# A minibinder against the UPF0225 protein BIY45_12090

Target, the UPF0225 protein BIY45_12090 from Pseudomonadota: MSPSDPCPCGLPHPYAACCGRFHAGEAAPDAEALMRSRYSAYVKQLPEYLLASWHPDTRPETLSLDEPAGQRTRWLGLTVHEHSKGDPDHAQVRFTARYRIGGGSAVKMQEHSRFVRLDGRWFYLDAFP

Starting binder, 63 residues: QEEFDFSGFSFPMFDIFMKFRKKVKKNGGDSEEIIKEFYEEIKKKNPKNFEKIFKLMMKELLK

In silico complex, binder last:
């Protein structure tokens, strides 16, 4: 994917001017921007970014996005439904992501996620069950 | 076009699937021990909907 391609997150901006900024090290300004950047990181297969943006208390030790040939994930889109804040350092985002694996059926993933700001940077905490 | 809506299916659950898909492929198919570990991890993450999620993911794993 070239830097001039549309950002996978669905905002009407090139990747380089959108989520690519955060993947390059710029802090996301709020939880929605972080969540969009994490979706884009799944699309672009950036597991190091996913781990780095994960809250230390909930972060897995390792993450692999490797895919067997013929079994690749095709991301079909992201829709953000709600971004709510409890206080300056806590936020929630509710969204839908769609994908399919290989020739399989499309899957609709609905997630309600929590985010925490630590030392001026937002981190993904977890998803409500 | 079929579309499955999985209540409680999330990026952490997708991450579990990817982890176990790799383990299953590495072992040349299925292993009872790996599948049991996968089942328990899904159950821990989403106790309410784990049976439905597990069944669908197993279909994808065995393709």
């Amino acid at each position: 994917m070239s830097p001039s391609d549309p950002c996978p997150c669905g905002l009407p901006h090139p990747y380089a001017a959108c989520c690519g900024r955060f993947h390059a090290g710029e802090a996301a300004p709020d939880a929605e921007a972080l969540m969009r950047s994490r979706y884009s990181a799944y699309v672009k297969q950036l597991p190091e970014y996913l781990l780095a943006s994960w809250h230390p208390d909930t972060r897995p030790e390792t993450l692999s996005l490797d895919e067997p040939a013929g079994q690749r994930t095709r991301w079909l889109g992201l829709t953000v439904h709600e971004h709510s804040k409890g206080d300056p350092d806590h936020a929630q985002v509710r969204f839908t992501a769609r994908y399919r694996i290989g020739g399989g059926s499309a899957v609709k993933m609905q997630e309600h996620s929590r985010f925490v700001r630590l030392d001026g940077r937002w981190f993904y905490l977890d998803a409500f069950p | 076009q079929e579309e499955f809506d999985f209540s409680g299916f999330s990026f952490p659950m997708f991450d579990i699937f990817m982890k176990f898909r790799k383990k299953v492929k590495k072992n040349g198919g299925d292993s009872e021990e790996i599948i049991k570990e996968f089942y328990e991890e899904i159950k821990k993450k989403n106790p309410k909907n784990f049976e439905k999620i597990f069944k669908l993911m197993m279909k994808e794993l065995l393709k």

The target site includes a strand from Val107 to Glu111, an aromatic patch around Tyr39, Tyr42, Trp75 and Phe95, and a loop from Leu63 to Gln71. All structures and outcomes here are computed, with no assay behind them. Each step mutates the current lead, the best design so far.

## The strand and its neighbours

Step 1 changes Phe4 to Ala, Phe9 to Ala, Lys25 to Phe and Glu60 to Phe. The starting binder has no reliable placement, so its contacts are unknown. With these mutations, the binder is predicted to grip the target better, and it becomes the current lead. Ala4 forms backbone hydrogen bonds with target Ala106 and Lys108, and Phe25 rests on target Pro68. Ala9 makes only glancing contact, and Phe60 none that persists. Strand pairing may help anchor the binder, but no mutation can be credited alone.

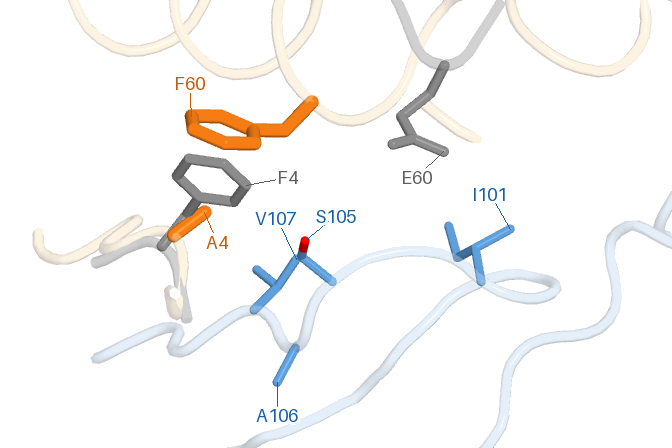
Phe4 to Ala and Glu60 to Phe near target Ile101, Ala106 and Val107, with old side chains gray, new ones orange and target residues blue. The close-ups each come from a single predicted structure, whose polar contacts are dashed; the text goes by what most predictions agree on, which may be fewer bonds.

Step 2 changes Asp5 to Arg, Ser7 to Thr, Ala9 to Leu and Lys48 to Phe. Asp5 forms a salt bridge with target Lys108, while the others touch little or nothing. Computationally, the variant binds very unfavorably compared with the current lead. It has no dependable bound position, possibly because arginine repels the lysine that aspartate attracted.

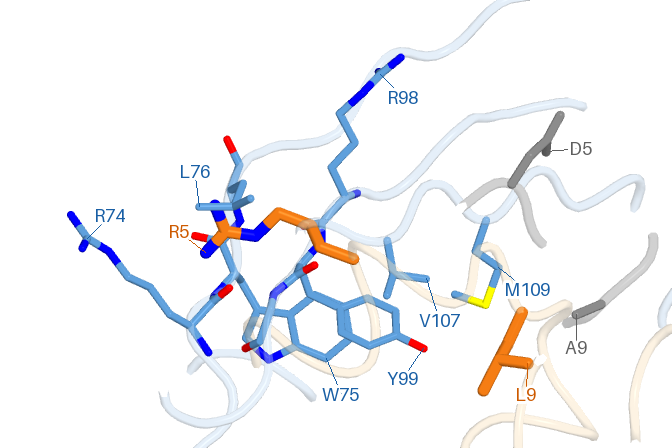
Ala9 to Leu and Asp5 to Arg, overlaid on the lead's pose, with target Trp75, Arg98 and Met109.

Step 3 takes Ser7 to His and Arg21 to Thr. Ser7 grazes the target strand, while Arg21 hydrogen-bonds to target Gln71 and lies against Ile101. Predicted affinity is sharply lowered. The placement becomes uncertain, and threonine is probably too short to replace arginine's contacts.

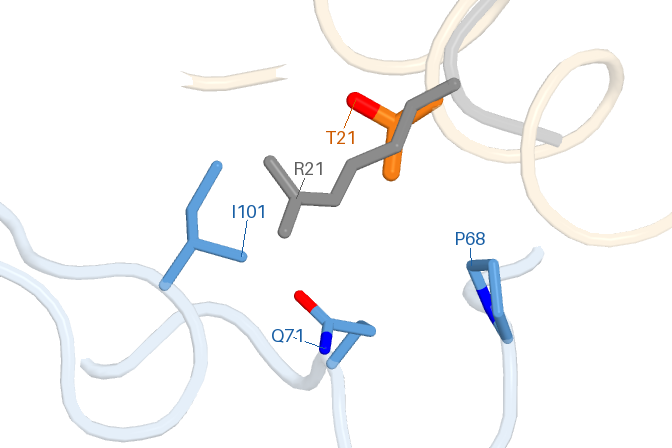
Arg21 to Thr, overlaid on the lead's pose, with target Pro68, Gln71 and Ile101.

Step 4 changes Glu2 to Ala, Ala4 to Leu, Phe11 to Tyr and Phe25 to Ile. Phe11 sits in the target's aromatic patch, Ala4 pairs with its strand, and Phe25 meets its Pro68. The modelled grip is far worse. No clear complex emerges. A hydroxyl may be costly in the largely nonpolar surroundings of Phe11, though the other mutations could also matter.

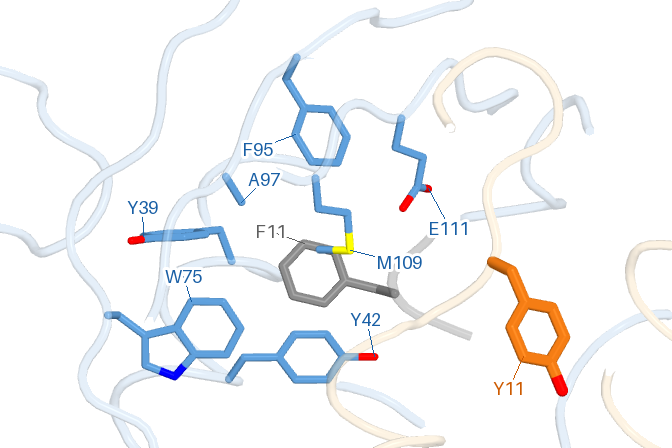
Phe11 to Tyr, overlaid on the lead's pose, with target Tyr39, Tyr42, Trp75 and Phe95.

Step 5 mutates the binder's loops: Ala9 to Glu, Ser10 to Arg, Lys48 to Trp and Asn49 to Leu. Only Ser10 has a substantial contact, with target Glu111. Computed binding compares very unfavorably with the current lead. The variant cannot be placed reliably, and the old contacts do not explain why.

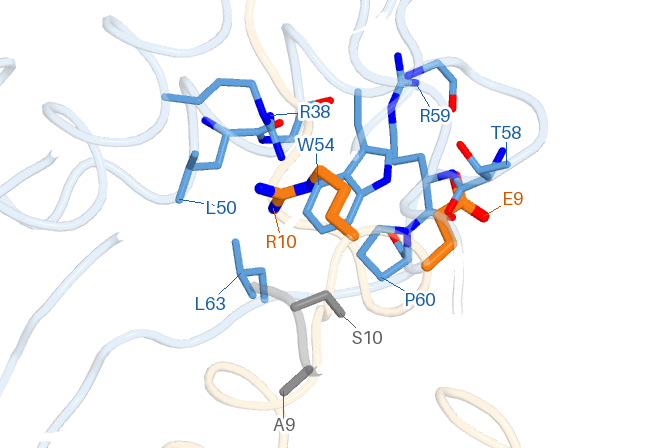
Ser10 to Arg and Ala9 to Glu, overlaid on the lead's pose, with target Arg38, Trp54 and Leu63.

Step 6 changes Glu2 to Lys, Ala9 to Tyr, Arg21 to Gln and Leu61 to Ile. Arg21 reaches target Gln71 and Ile101, while the rest only brush the surface. Expected affinity drops steeply. No trustworthy arrangement is found, perhaps again because arginine's reach and charge are gone.

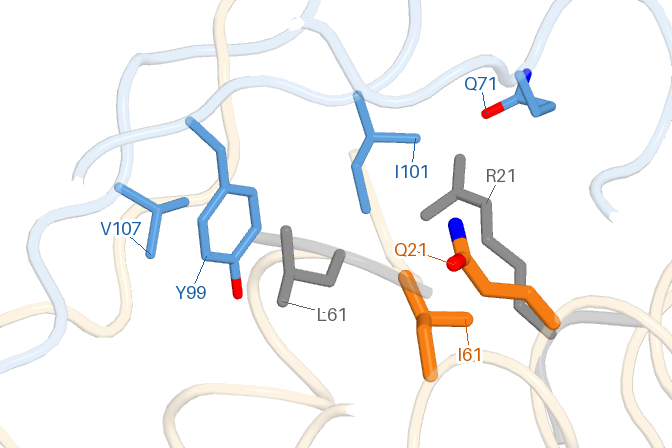
Arg21 to Gln and Leu61 to Ile, overlaid on the lead's pose, with target Gln71, Tyr99 and Ile101.

Step 7 takes Glu3 to Leu, Ala4 to Leu, Phe6 to Trp and Pro12 to Tyr. Glu3 forms a salt bridge with target Arg98, Ala4 and Phe6 pair with the target strand, and Pro12 meets target Tyr124. The binder is predicted to grip worse. Its position is unresolved, and both the lost charge and the added bulk may contribute.

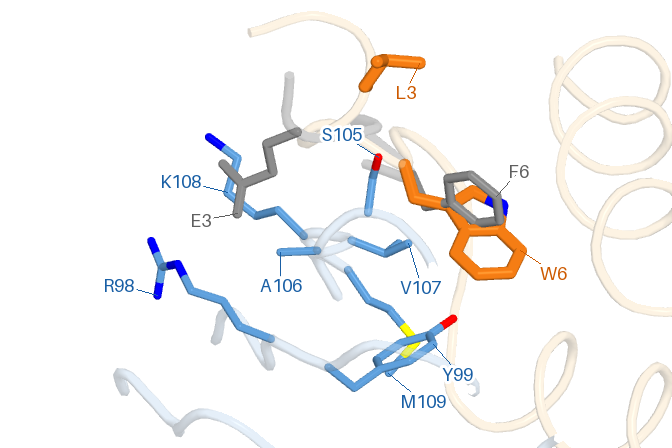
Phe6 to Trp and Glu3 to Leu, with target Arg98, Val107 and Lys108.

Step 8 changes Ala4 to Ile and Phe6 to Leu. Both old residues bond to the target strand's backbone, and Phe6 leans on target Val107. Computationally, this variant binds far more favorably and becomes the current lead. The backbone bonds persist, Leu6 keeps the Val107 contact, and Ile4 adds packing against target Ser105 and Val107. Binder Phe14 also reaches target Met109. Isoleucine's preference for strands and leucine's smaller size may seat this edge better, but the two effects are not separated.

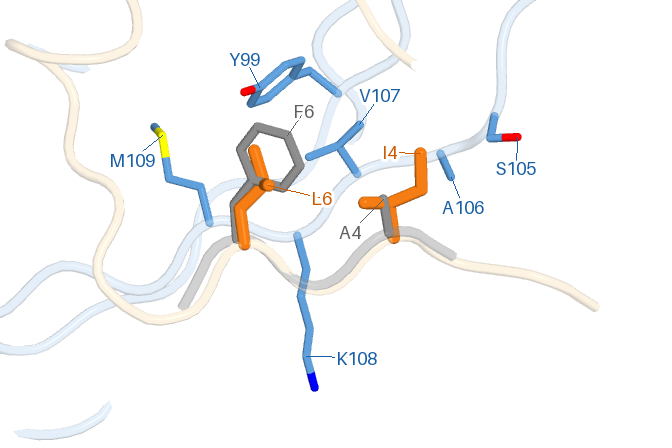
Ala4 to Ile and Phe6 to Leu, with target Ser105, Val107 and Lys108.

## The helices and the strand edge

Step 9 takes Val24 to Ile and Phe38 to Leu, two helical residues without lasting target contact. Predicted affinity is greatly lowered. The binder loses its defined placement. Interface contacts do not explain this, though its own fold may be disturbed.

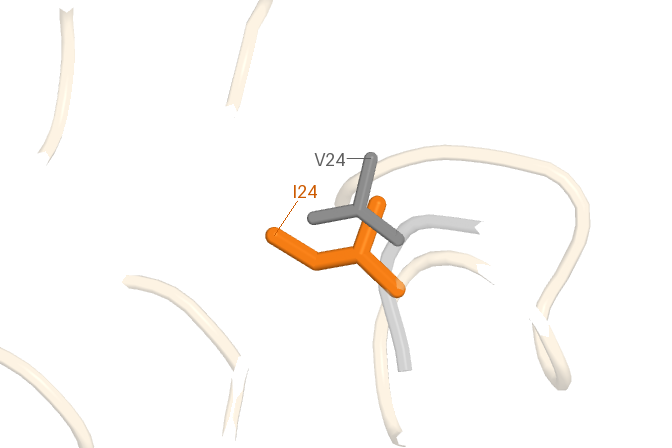
Val24 to Ile, with no target residue close enough to draw.

Step 10 changes Glu3 to Asp and Phe25 to Leu. Glu3 pairs with target Arg98, and Phe25 covers target Pro68. With these mutations, the modelled grip is much weaker. No reliable complex forms. Aspartate keeps the charge but may lack the reach, and leucine may fit against proline less well than a flat ring does.

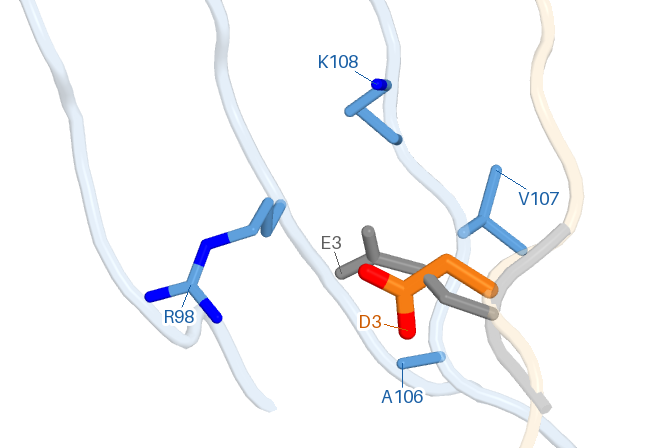
Glu3 to Asp, with target Arg98, Ala106 and Lys108.

Step 11 changes Ile4 to Tyr, Phe14 to Trp, Met18 to Lys and Lys22 to Tyr. Ile4 lines the target strand, Phe14 contacts target Tyr42, Trp75, Tyr99 and Met109, and Met18 meets target Leu65 and Glu67. Computed binding is far less favorable than the current lead's. The bound geometry is uncertain. Tryptophan may crowd the aromatic patch, and lysine may sit poorly beside target Leu65.

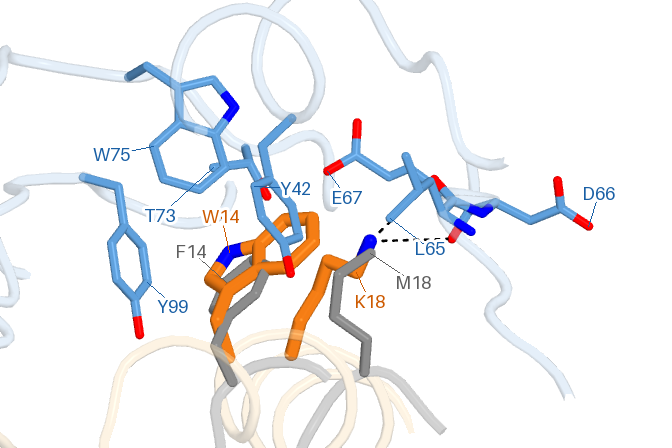
Phe14 to Trp and Met18 to Lys, with target Tyr42, Leu65 and Trp75.

Step 12 takes Glu3 to Tyr, Phe17 to Tyr, Asn46 to Met and Leu61 to Phe. The first three contact target Arg98, Ile101 and Pro129 respectively, while Leu61 skims the surface. Expected affinity falls a long way. There is no convincing placement, and the missing salt bridge is one plausible cause.

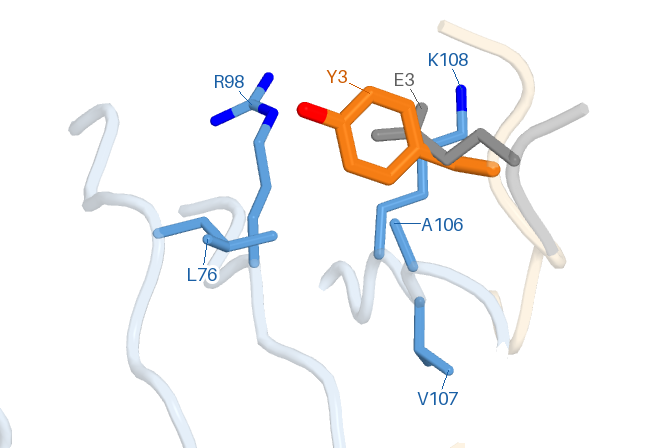
Glu3 to Tyr, with target Leu76, Arg98 and Lys108.

Step 13 changes Leu6 to Val and Ser10 to Leu. Leu6 lies against target Val107, and Ser10 against target Glu111. The binder is predicted to grip far worse. Yet Leu10 reaches target Trp75, Ala97 and Met109, and backbone pairing extends to target Gln110. Meanwhile, binder positions 4 and 6 both lose target Val107, and Phe11 loses target Ala97. The new contacts may come at the expense of more useful ones.

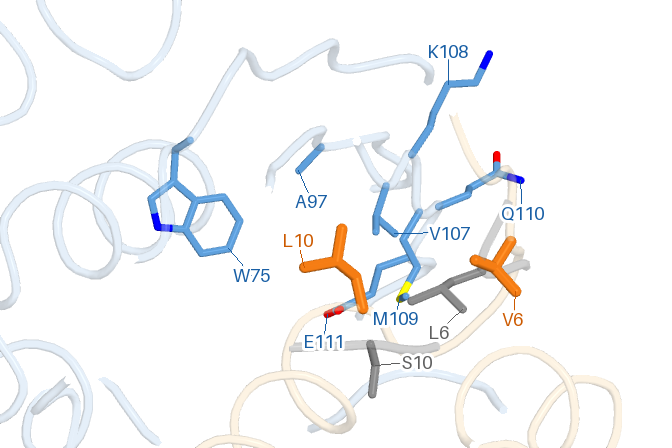
Ser10 to Leu and Leu6 to Val, with target Trp75, Ala97, Val107 and Met109.

## The aromatic patch and adjoining loop

Step 14 changes Glu3 to Trp, Ala9 to Ile, Phe14 to His and Arg21 to Asn. In the current lead, Glu3 and Arg21 form salt bridges with target Arg98 and Glu67, Ala9 touches target Met109, and Phe14 lies on the aromatic patch. Computationally, the variant binds very unfavorably by comparison. It finds no clear position, plausibly because both charge pairs and a nonpolar ring disappear together.

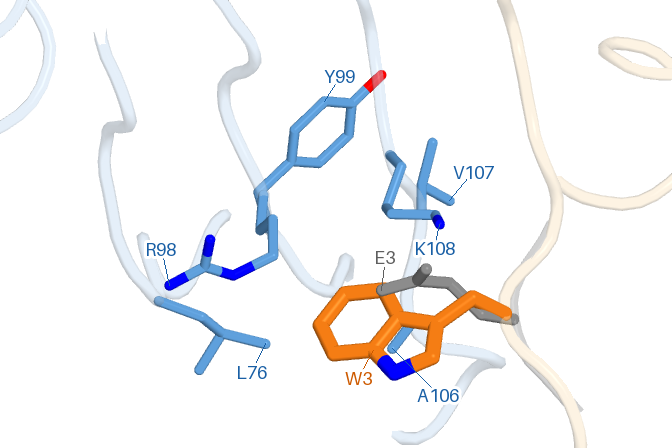
Glu3 to Trp, with target Arg98, Ala106 and Lys108.

Step 15 takes Ser10 to Trp, Phe11 to Tyr, Phe14 to Tyr and Asp15 to Phe. Ser10 meets target Glu111, both phenylalanines occupy the aromatic patch, and Asp15 hydrogen-bonds to target Tyr42. Predicted affinity is much lower. The new contacts cannot be read reliably, but the patch may have little room for extra hydroxyls and bulk.

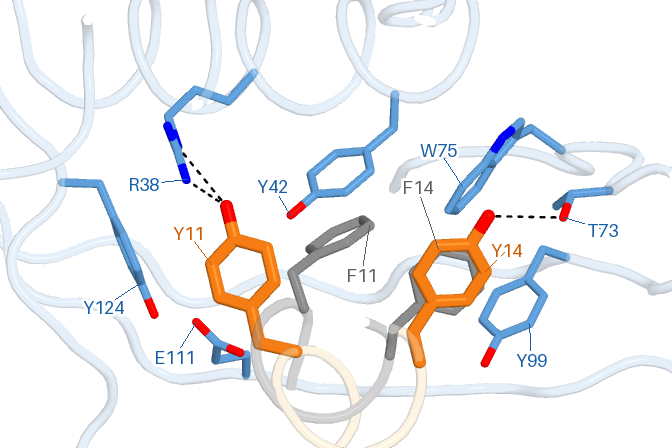
Phe11 to Tyr and Phe14 to Tyr, with target Tyr42, Trp75 and Tyr99.

Step 16 changes Phe17 to Leu, Met18 to Leu, Arg21 to Met and Lys63 to Gln. Phe17 rests on target Ile101, Met18 and Arg21 engage the target loop around Glu67, and Lys63 grazes target Gln71. The modelled grip is far worse. Leu17 only brushes target Ile101, Leu18 retains target Leu65, and Met21 trades the loop for target Ile101. Losing arginine's salt bridge and hydrogen bond probably outweighs the contacts gained elsewhere.

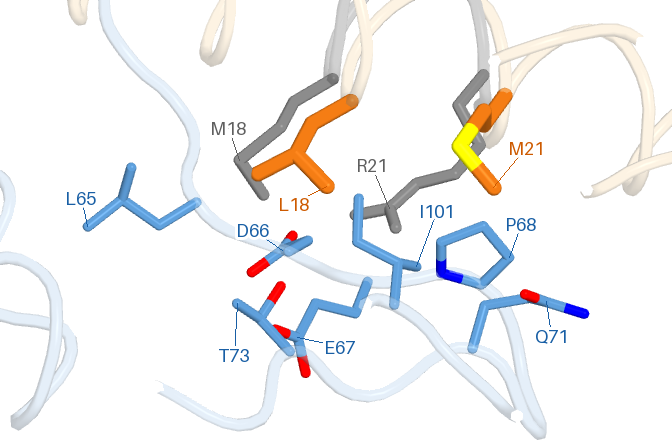
Arg21 to Met and Met18 to Leu, with target Leu65, Glu67, Gln71 and Ile101.

Step 17 changes Ser7 to Glu, Met18 to Leu, Met57 to His and Met58 to Leu. Only Met18 has steady contacts, with target Leu65 and Glu67. Computed binding compares favorably, and this variant becomes the current lead. Leu18 keeps both contacts, His57 hydrogen-bonds to target Tyr99, and binder Asp5 and Leu6 gain hydrogen bonds to target Gln110. Glu7 and Leu58 touch little or nothing. The added bonds may explain the gain, and Leu18 alone seems unlikely to account for step 16.

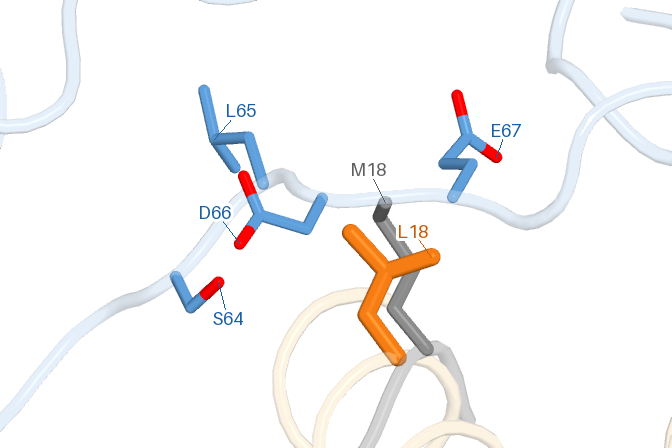
Met18 to Leu, with target Ser64, Leu65, Asp66 and Glu67.

Step 18 takes Ile4 to Asp, Glu7 to His, Phe11 to Leu and Asp15 to Met. Ile4 touches target Ser105, Glu7 grazes target Gln110, Phe11 fills the aromatic patch, and Asp15 bonds to target Tyr42. Predicted affinity is strongly lowered. Asp4 keeps only the backbone pairing, Leu11 misses target Tyr39 and Ala97, and Met15 exchanges the hydrogen bond for nonpolar contacts. An underfilled patch and the lost bond are likely contributors.

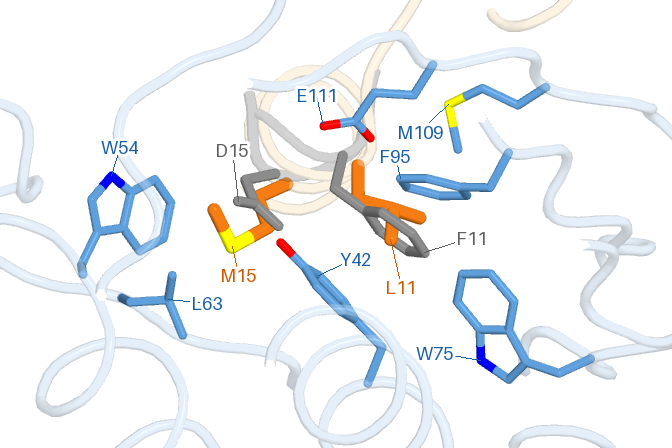
Phe11 to Leu and Asp15 to Met, with target Tyr42, Trp54, Trp75 and Phe95.

Step 19 changes Phe11 to His and Leu18 to Gln. Phe11 sits among the target's aromatic rings, and Leu18 against its Leu65 and Glu67. This binder is expected to grip far worse. No dependable placement remains, which suggests that at least one of these positions needs a nonpolar side chain.

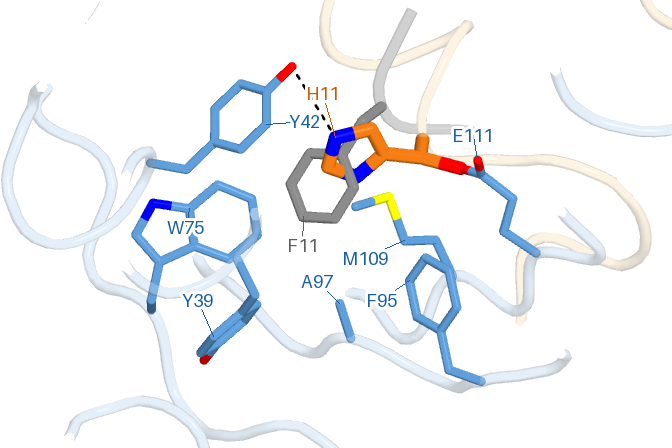
Phe11 to His, with target Tyr39, Tyr42, Trp75 and Phe95.

## The whole interface

The best design comes from step 17 and carries the mutations of steps 1, 8 and 17. It is predicted to bind far better than the starting binder, with a confidently modelled interface.

Final sequence: QEEIDLEGASFPMFDIFLKFRKKVFKNGGDSEEIIKEFYEEIKKKNPKNFEKIFKLHLKFLLK

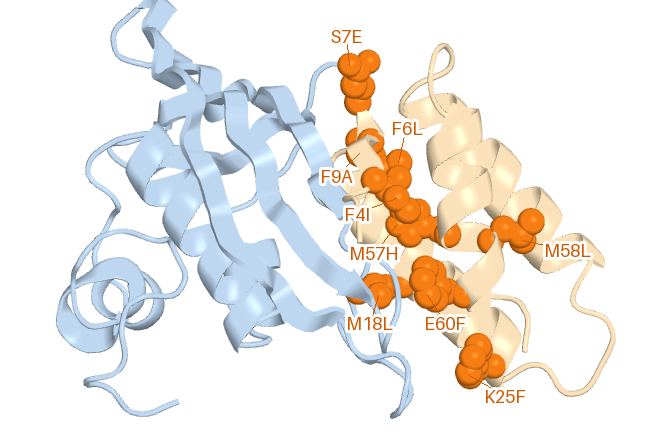
The final complex, with the target pale blue, the binder pale orange and side chains that differ from the start as orange spheres.

The predictions favor a short binder strand paired with the backbone of target Ala106, Lys108 and Gln110. It carries aliphatic Ile4 and Leu6, while acidic Glu3 and Asp5 meet target Arg98 and Lys108. On the binder's first helix, they favor Phe11 and Phe14 in the aromatic patch, Asp15 bonded to target Tyr42, and Phe17 on target Ile101. The target loop is best matched by nonpolar Leu18 at its Leu65, long, positive Arg21 at its Glu67 and Gln71, and Phe25 at its Pro68. From the binder's third helix, His57 and Phe60 reach target Tyr99 and Ile101.

The predictions disfavor variants that remove the salt bridges, put larger or more polar rings at binder positions 11 and 14, enlarge Ser10, or alter Val24 and Phe38 together. Every step combines mutations, so these preferences are inferences about individual positions.